User: The target is a type II toxin-antitoxin system RelE/ParE family toxin from Pseudomonadota.

Target sequence: MLYNQAMKGITPIHWIGSAKEELLDFPRDAIKSAGYQLHRLQTGNEPMDWKLLNNLGKGITGVFEIRIWEDKSTFRIAAVTKTTDVVTVLHCWHKKTQKIAKHNIDMIVTRYKEAKDN

Starting nanobody, numbered sequentially along the chain: QVQLQESGGGLVQPGGSLRLSCAASGSIDDIWYMGWYRQPPGKQREWVATISSIGGTNYADSVKGRFAISRDNAKNTVYLQMNDLKPEDTAVYYCNAYLVDRNSWGQGTQVTVSS

The predicted pose of the binder on its target:
Amino acid sequence: MLYNQAMKGITPIHWIGSAKEELLDFPRDAIKSAGYQLHRLQTGNEPMDWKLLNNLGKGITGVFEIRIWEDKSTFRIAAVTKTTDVVTVLHCWHKKTQKIAKHNIDMIVTRYKEAKDN
Amino acid sequence: QVQLQESGGGLVQPGGSLRLSCAASGSIDDIWYMGWYRQPPGKQREWVATISSIGGTNYADSVKGRFAISRDNAKNTVYLQMNDLKPEDTAVYYCNAYLVDRNSWGQGTQVTVSS
């Protein structure tokens, strides 16, 4: 977990399920880029390239994807922030088509609900 | 497996300038990003500035416009140019390299801003 101990100016990251392992499965340069974009969230800034995810089902709001480009491939990180308390990372995947595949949507929804139960 | 060595701290009057340096060695290809943190007397360590492997920079609000982080890839060195220094900038400044499973820290360099 990239959860830092209490440091001023840094919001902790909460990884849901196997989300951290999924990010670490990216190619090395994509991991570095993803890590830096998450750090921007931790410091109260927006990632350089992101988009809100709509149509995830009733009661699911504020989920966005961070978009990472590496070697003409694209990688995605689904995250939610509830204010400045925590950066919650739900799912990381290699995007292979224009539309997000159903299994990735299902994973995001499942982990969103898991995060709310905490 | 990443070693960080800070330098450039010292005593300076308010309004003055200092440049801190952080030389990185060892497994530097494993570094995600580097940055500077500081620990004021009697307070917890706080984030100051960060630079990505491709040169993107980010700053704490308290130092924006006064501090500038930069890097020299040939020397594996990150710099923090500190201008318009204020007494509240007094702290031990730590270089940090963020890796996949841990942070690597330097030993710290003291910056004292006093009239």

Expert: All structures and binding changes here are computed predictions, unconfirmed by measurement.

User: What does p.Gly56Asp do in the binder's CDR2?

Expert: Gly56 hydrogen-bonds through its backbone to target Tyr36. The substitution is predicted to boost binding greatly, and this design becomes the current lead. Asp56 keeps the bond and rests against target Tyr36 and Met48, probably filling space that glycine leaves empty.

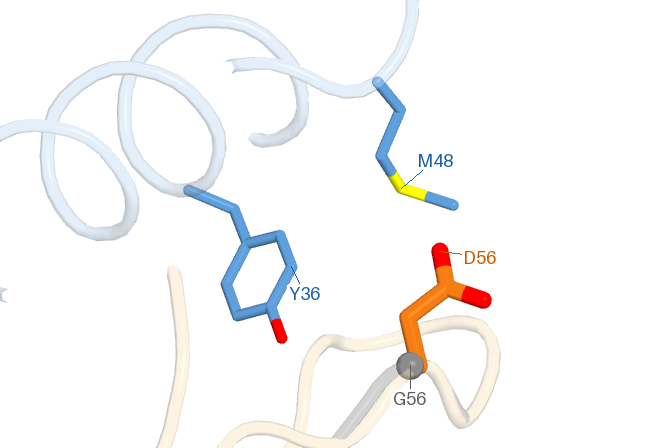
p.Gly56Asp beside target Tyr36 and Met48, with the old residue gray, the new one orange and the target blue. The close-ups each come from a single predicted structure, whose polar contacts are dashed; a bond that most other predictions lack is treated as absent in the text.

User: What about p.Asp29Glu and p.Asp30Asn in CDR1, with p.Asp101Ser in CDR3?

Expert: The binder's Asp29 backbone bonds to target Lys32, Asp30 grazes target Arg28, and Asp101 forms a salt bridge with target Lys20. The modelled interface deteriorates sharply. Glu29 keeps the bond and leans on Arg28, but the bridge disappears, as does packing of binder Tyr37 and Thr50 on target Ile10 and Tyr36, respectively. Removing negative charge near basic residues may matter, though no single substitution can be blamed.

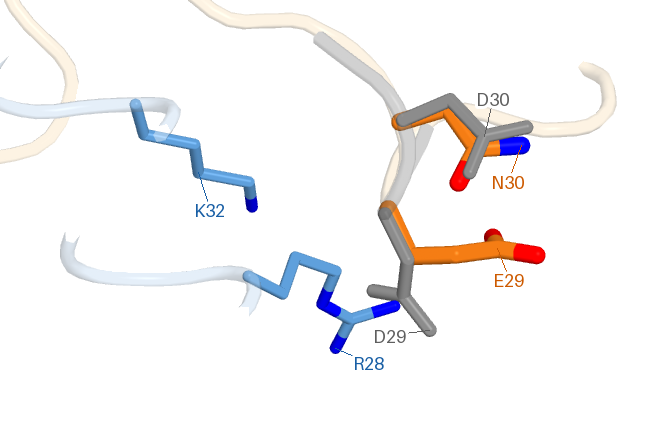
p.Asp29Glu and p.Asp30Asn near target Arg28 and Lys32.

User: And p.Asp101Leu?

Expert: This replaces the salt-bridge partner of target Lys20, and the design is predicted to bind far more weakly. Leu101 only brushes target Met1, Leu2 and Lys20, apparently too little to repay the lost charge pair.

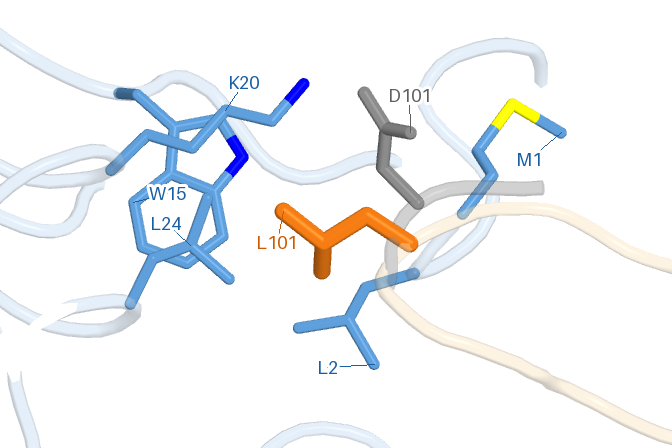
p.Asp101Leu with target Met1, Leu2, Trp15, Lys20 and Leu24.

User: How does p.Thr57Phe fare in CDR2?

Expert: Thr57 lightly touches target Tyr36 and Arg40. The substitution is expected to hurt. Phe57 merely skims Tyr36, so the ring seems to add bulk without useful packing.

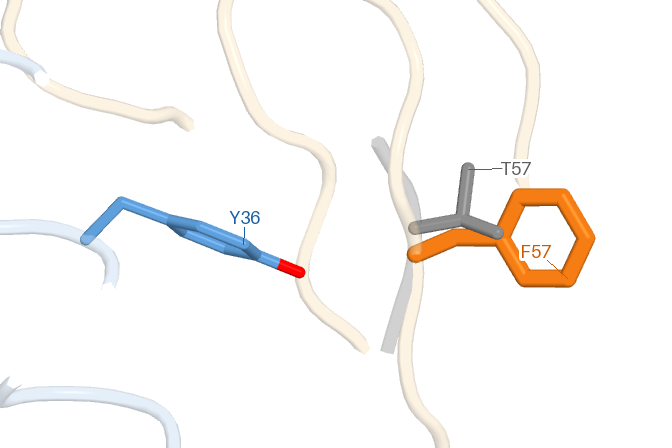
p.Thr57Phe near target Tyr36.

User: And p.Thr57Ser?

Expert: Starting again from threonine's light contacts with target Tyr36 and Arg40, predicted binding is about unchanged. Serine keeps both, suggesting that the methyl group matters little. The current lead retains Thr57.

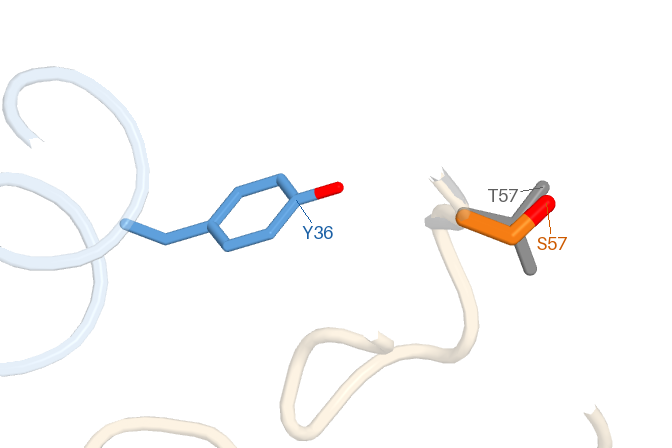
p.Thr57Ser beside target Tyr36.

User: What happens with p.Thr50Tyr in CDR2?

Expert: Thr50 lies against target Tyr36 and His39 and hydrogen-bonds to the histidine. This design is far inferior by the score. It cannot be placed reliably on the target, perhaps because tyrosine is too large for this snug site.

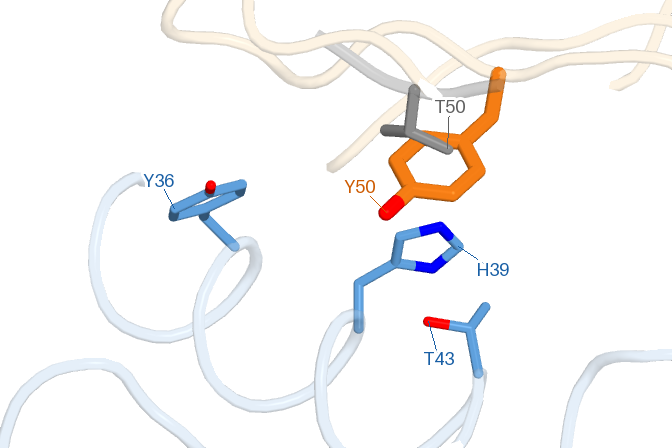
p.Thr50Tyr with target Tyr36, His39 and Thr43.

User: What about p.Val100Asn in CDR3?

Expert: Val100 sits against target Leu24. The substitution is expected to help, and it joins Asp56 in the current lead. Asn100 hardly reaches Leu24, so the contacts do not explain the gain.

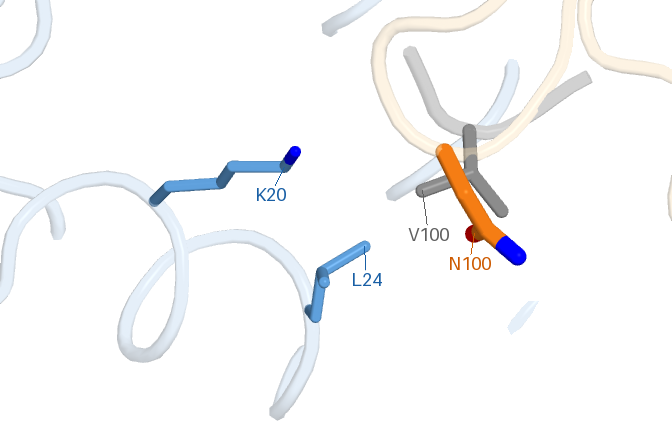
p.Val100Asn near target Lys20 and Leu24.

User: What does p.Trp32Tyr do in CDR1?

Expert: Trp32 covers target Leu24, Ile31, Lys32 and Gly35. The change is predicted to diminish binding greatly. Tyr32 holds only Ile31 and Lys32, suggesting that this largely nonpolar patch needs tryptophan's broader ring system.

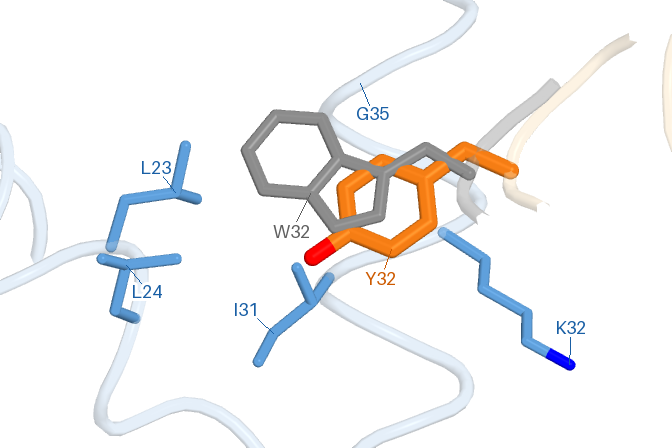
p.Trp32Tyr among target Leu23, Leu24, Ile31, Lys32 and Gly35.

User: And p.Asn103Lys in CDR3?

Expert: Asn103 makes glancing contact with target Met7. The modelled interface deteriorates badly, even though Lys103 packs more closely on Met7. The contacts do not account for this, but a charge beside a nonpolar side chain may be costly.

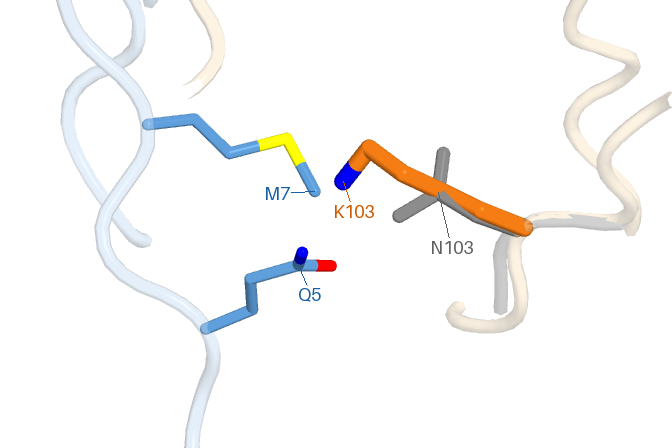
p.Asn103Lys beside target Gln5 and Met7.

User: What if p.Tyr33Arg in CDR1 accompanies p.Ser53Tyr and p.Asn58Asp in CDR2?

Expert: Tyr33 nestles against target Gly35, Tyr36 and His39, hydrogen-bonding to the last. Ser53 grazes target Lys32, and Asn58 bonds to target Thr43 and Asn45. Together, the substitutions are expected to hurt severely. No dependable binding arrangement emerges, so their separate effects cannot be read from this design.

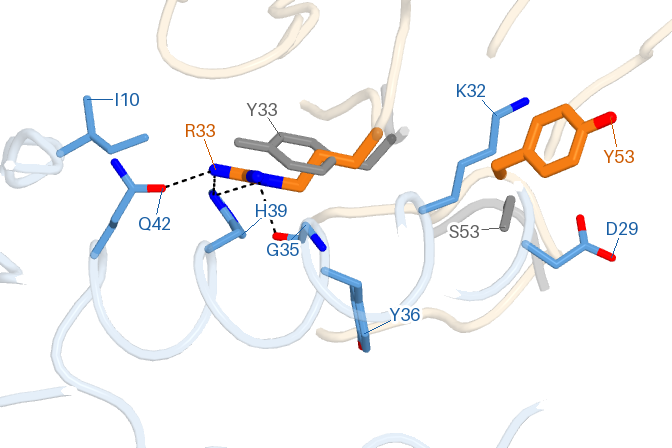
p.Tyr33Arg and p.Ser53Tyr with target residues including Lys32, Gly35, Tyr36 and His39.

User: How about p.Ile31Leu in CDR1, with p.Ser53Glu and p.Asp56Ile?

Expert: Ile31 and Ser53 both just reach target Lys32, while Asp56 engages target Tyr36 and Met48. The design is predicted to bind much more weakly, and its placement is uncertain. Losing Asp56 or enlarging residue 53 could contribute, but neither is isolated here.

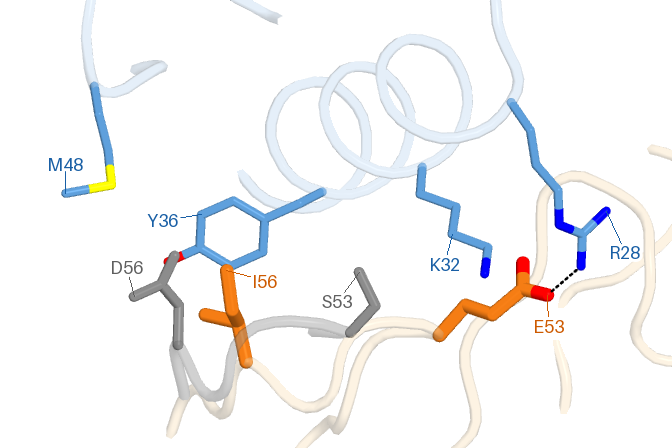
p.Asp56Ile and p.Ser53Glu with target Arg28, Lys32, Tyr36 and Met48.

User: What does p.Ser53Arg do alone?

Expert: Ser53 has only its faint contact with target Lys32. The design is far inferior by the score and has no trustworthy docked position. Arginine may crowd the site or repel target Arg28 and Lys32.

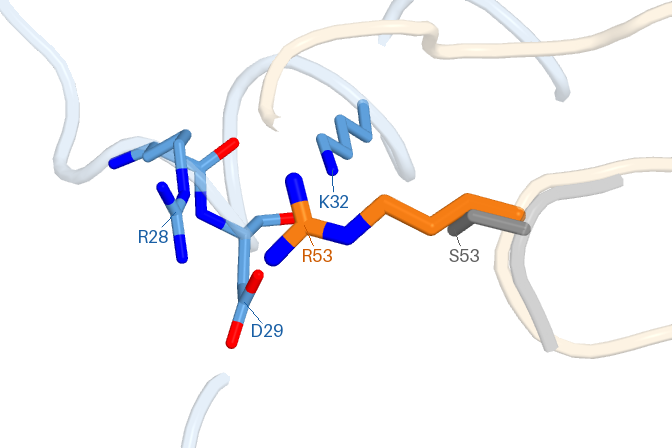
p.Ser53Arg laid onto the earlier design's pose, with target Arg28, Asp29 and Lys32.

User: And p.Ser53Lys?

Expert: Replacing the same serine beside target Lys32 is predicted to diminish binding sharply. The nanobody docks differently, and Lys53 finds no consistent partner. Every design with a larger residue here fares poorly, hinting at limited room, with positive charge a possible added burden.

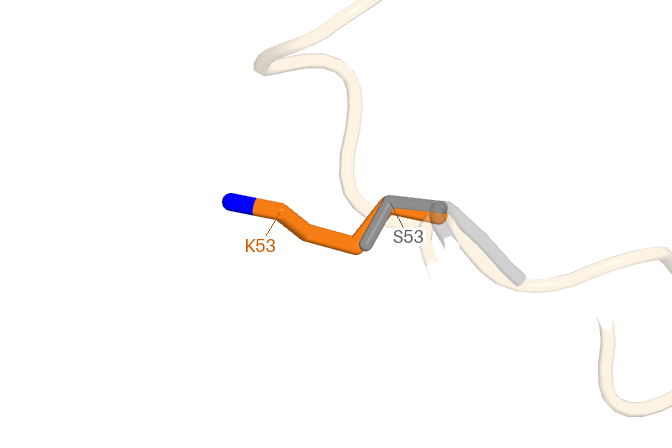
p.Ser53Lys with the old binder laid onto the new pose and no target residue close enough to draw.

User: How does p.Tyr33Asn fare?

Expert: Tyr33 spans target Gly35, Tyr36 and His39 and bonds to His39. The modelled interface deteriorates. Asn33 scarcely reaches these residues, and hydrogen bonds from binder Thr50 to His39 and from the Asp56 backbone to Tyr36 vanish. The ring probably steadies its neighbors as well as making its own contacts.

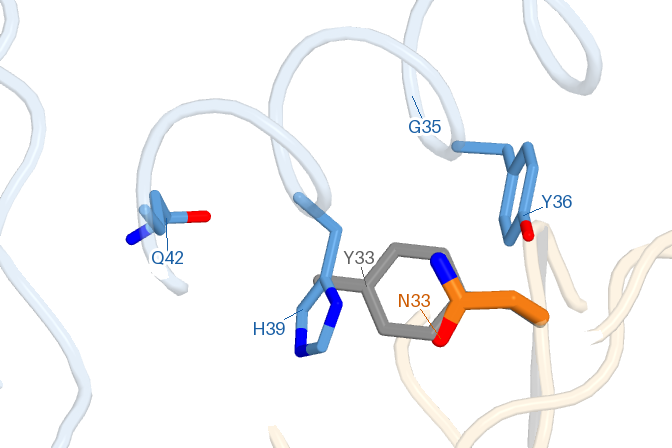
p.Tyr33Asn with target Gly35, Tyr36, His39 and Gln42.

User: And p.Tyr33Arg by itself?

Expert: The same tyrosine contacts around target His39 are at stake. This substitution is expected to hurt greatly, and the binder's position becomes uncertain. A long, charged side chain seems a poor replacement for the ring, and could alone explain the earlier combination containing it.

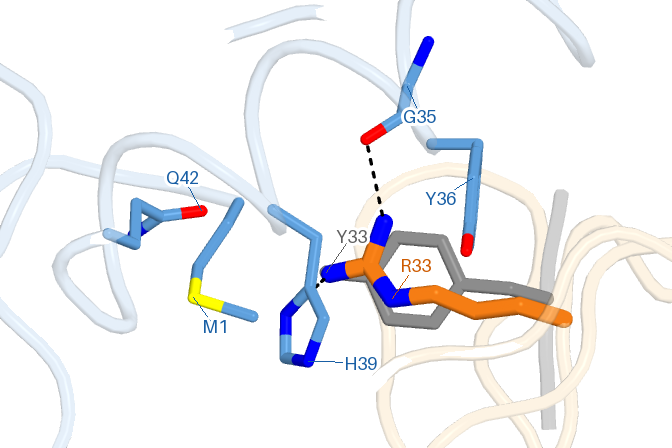
p.Tyr33Arg with target Met1, Gly35, Tyr36, His39 and Gln42.

User: What about p.Asn58Ile, p.Asp101Leu and p.Asn103Tyr together?

Expert: Asn58 bonds to target Thr43 and Asn45, Asp101 lies against target Lys20 in a salt bridge, and Asn103 brushes target Met7. The design is predicted to bind more tightly, and all three substitutions enter the current lead.

Ile58 now packs against target Arg40 and Thr43, Leu101 against Trp15, Lys20 and Leu24, and Tyr103 against Met7. Binder Arg45 also reaches Met7, the binder's Asp29 backbone bonds to target Arg28, and Asp56 bonds to target Tyr36 through its side chain instead of its backbone. Broader nonpolar packing plausibly outweighs the lost polar bonds. Since p.Asp101Leu alone fares badly in an earlier lead, its fit seems to depend on its companions or on Asn100, and no single substitution earns the credit.

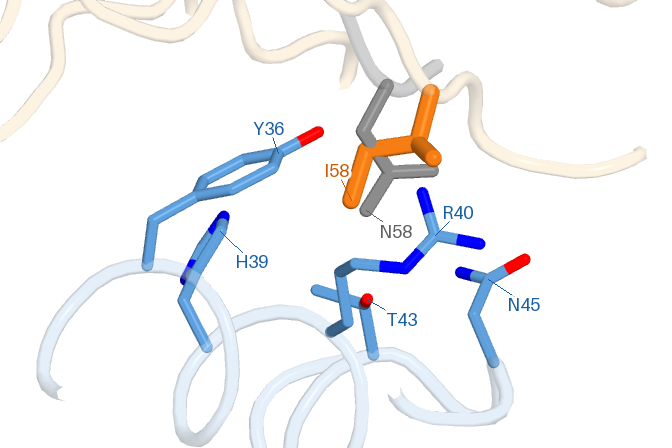
p.Asn58Ile with target Tyr36, His39, Arg40, Thr43 and Asn45.

User: What does p.Tyr33Ser do?

Expert: Tyr33 still covers target Gly35, Tyr36 and His39, with its bond to His39. The design is predicted to bind more weakly. Ser33 only skims Tyr36, so a hydroxyl apparently cannot do the job without the ring's reach and surface.

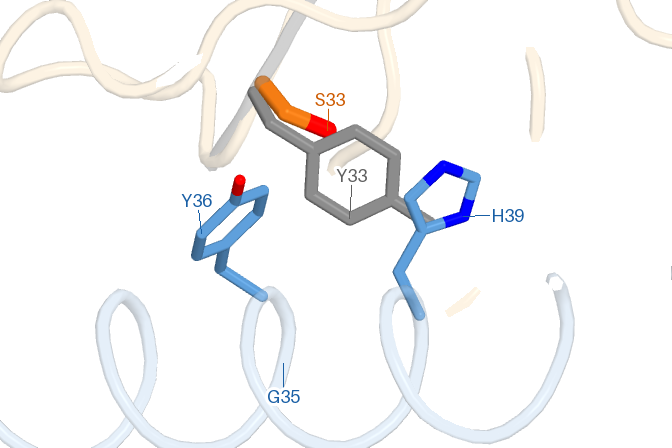
p.Tyr33Ser beside target Gly35, Tyr36 and His39.

User: Which design is best overall, and what does this target want?

Expert: The best carries p.Gly56Asp, p.Asn58Ile, p.Val100Asn, p.Asp101Leu and p.Asn103Tyr. It is predicted to bind far more tightly than the starting nanobody, with a confidently modelled interface.

Its sequence is: QVQLQESGGGLVQPGGSLRLSCAASGSIDDIWYMGWYRQPPGKQREWVATISSIGDTIYADSVKGRFAISRDNAKNTVYLQMNDLKPEDTAVYYCNAYLNLRYSWGQGTQVTVSS

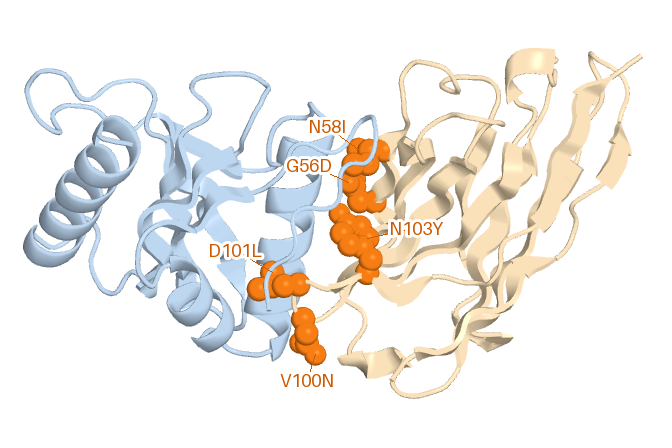
The whole final complex, with the target pale blue, the binder pale orange and the substituted side chains as orange spheres.

The predictions favor aromatic anchors on the target's helices: binder Trp32 across Leu24, Ile31, Lys32 and Gly35, and binder Tyr33 against Tyr36 and His39, supported by the compact, hydrogen-bonding Thr50. They favor aspartate at binder position 56, which packs on target Tyr36 and Met48 and, in the final design, pairs with target Arg40, while binder Asp30 pairs with target Arg28.

Ile58, Leu101 and Tyr103 are favored as a set of packing side chains, and asparagine is preferred to valine at 100 for unclear reasons. Framework residues Tyr37, Gln44 through Trp47, and Trp105 hold the target's Ala6 to Ile10 loop, although no substitution tests them.

The predictions argue against shrinking the aromatic anchors, adding bulk at binder positions 50, 53 or 57, placing positive charge at 33, 53 or 103, and giving up the salt bridge to target Lys20 without packing to replace it.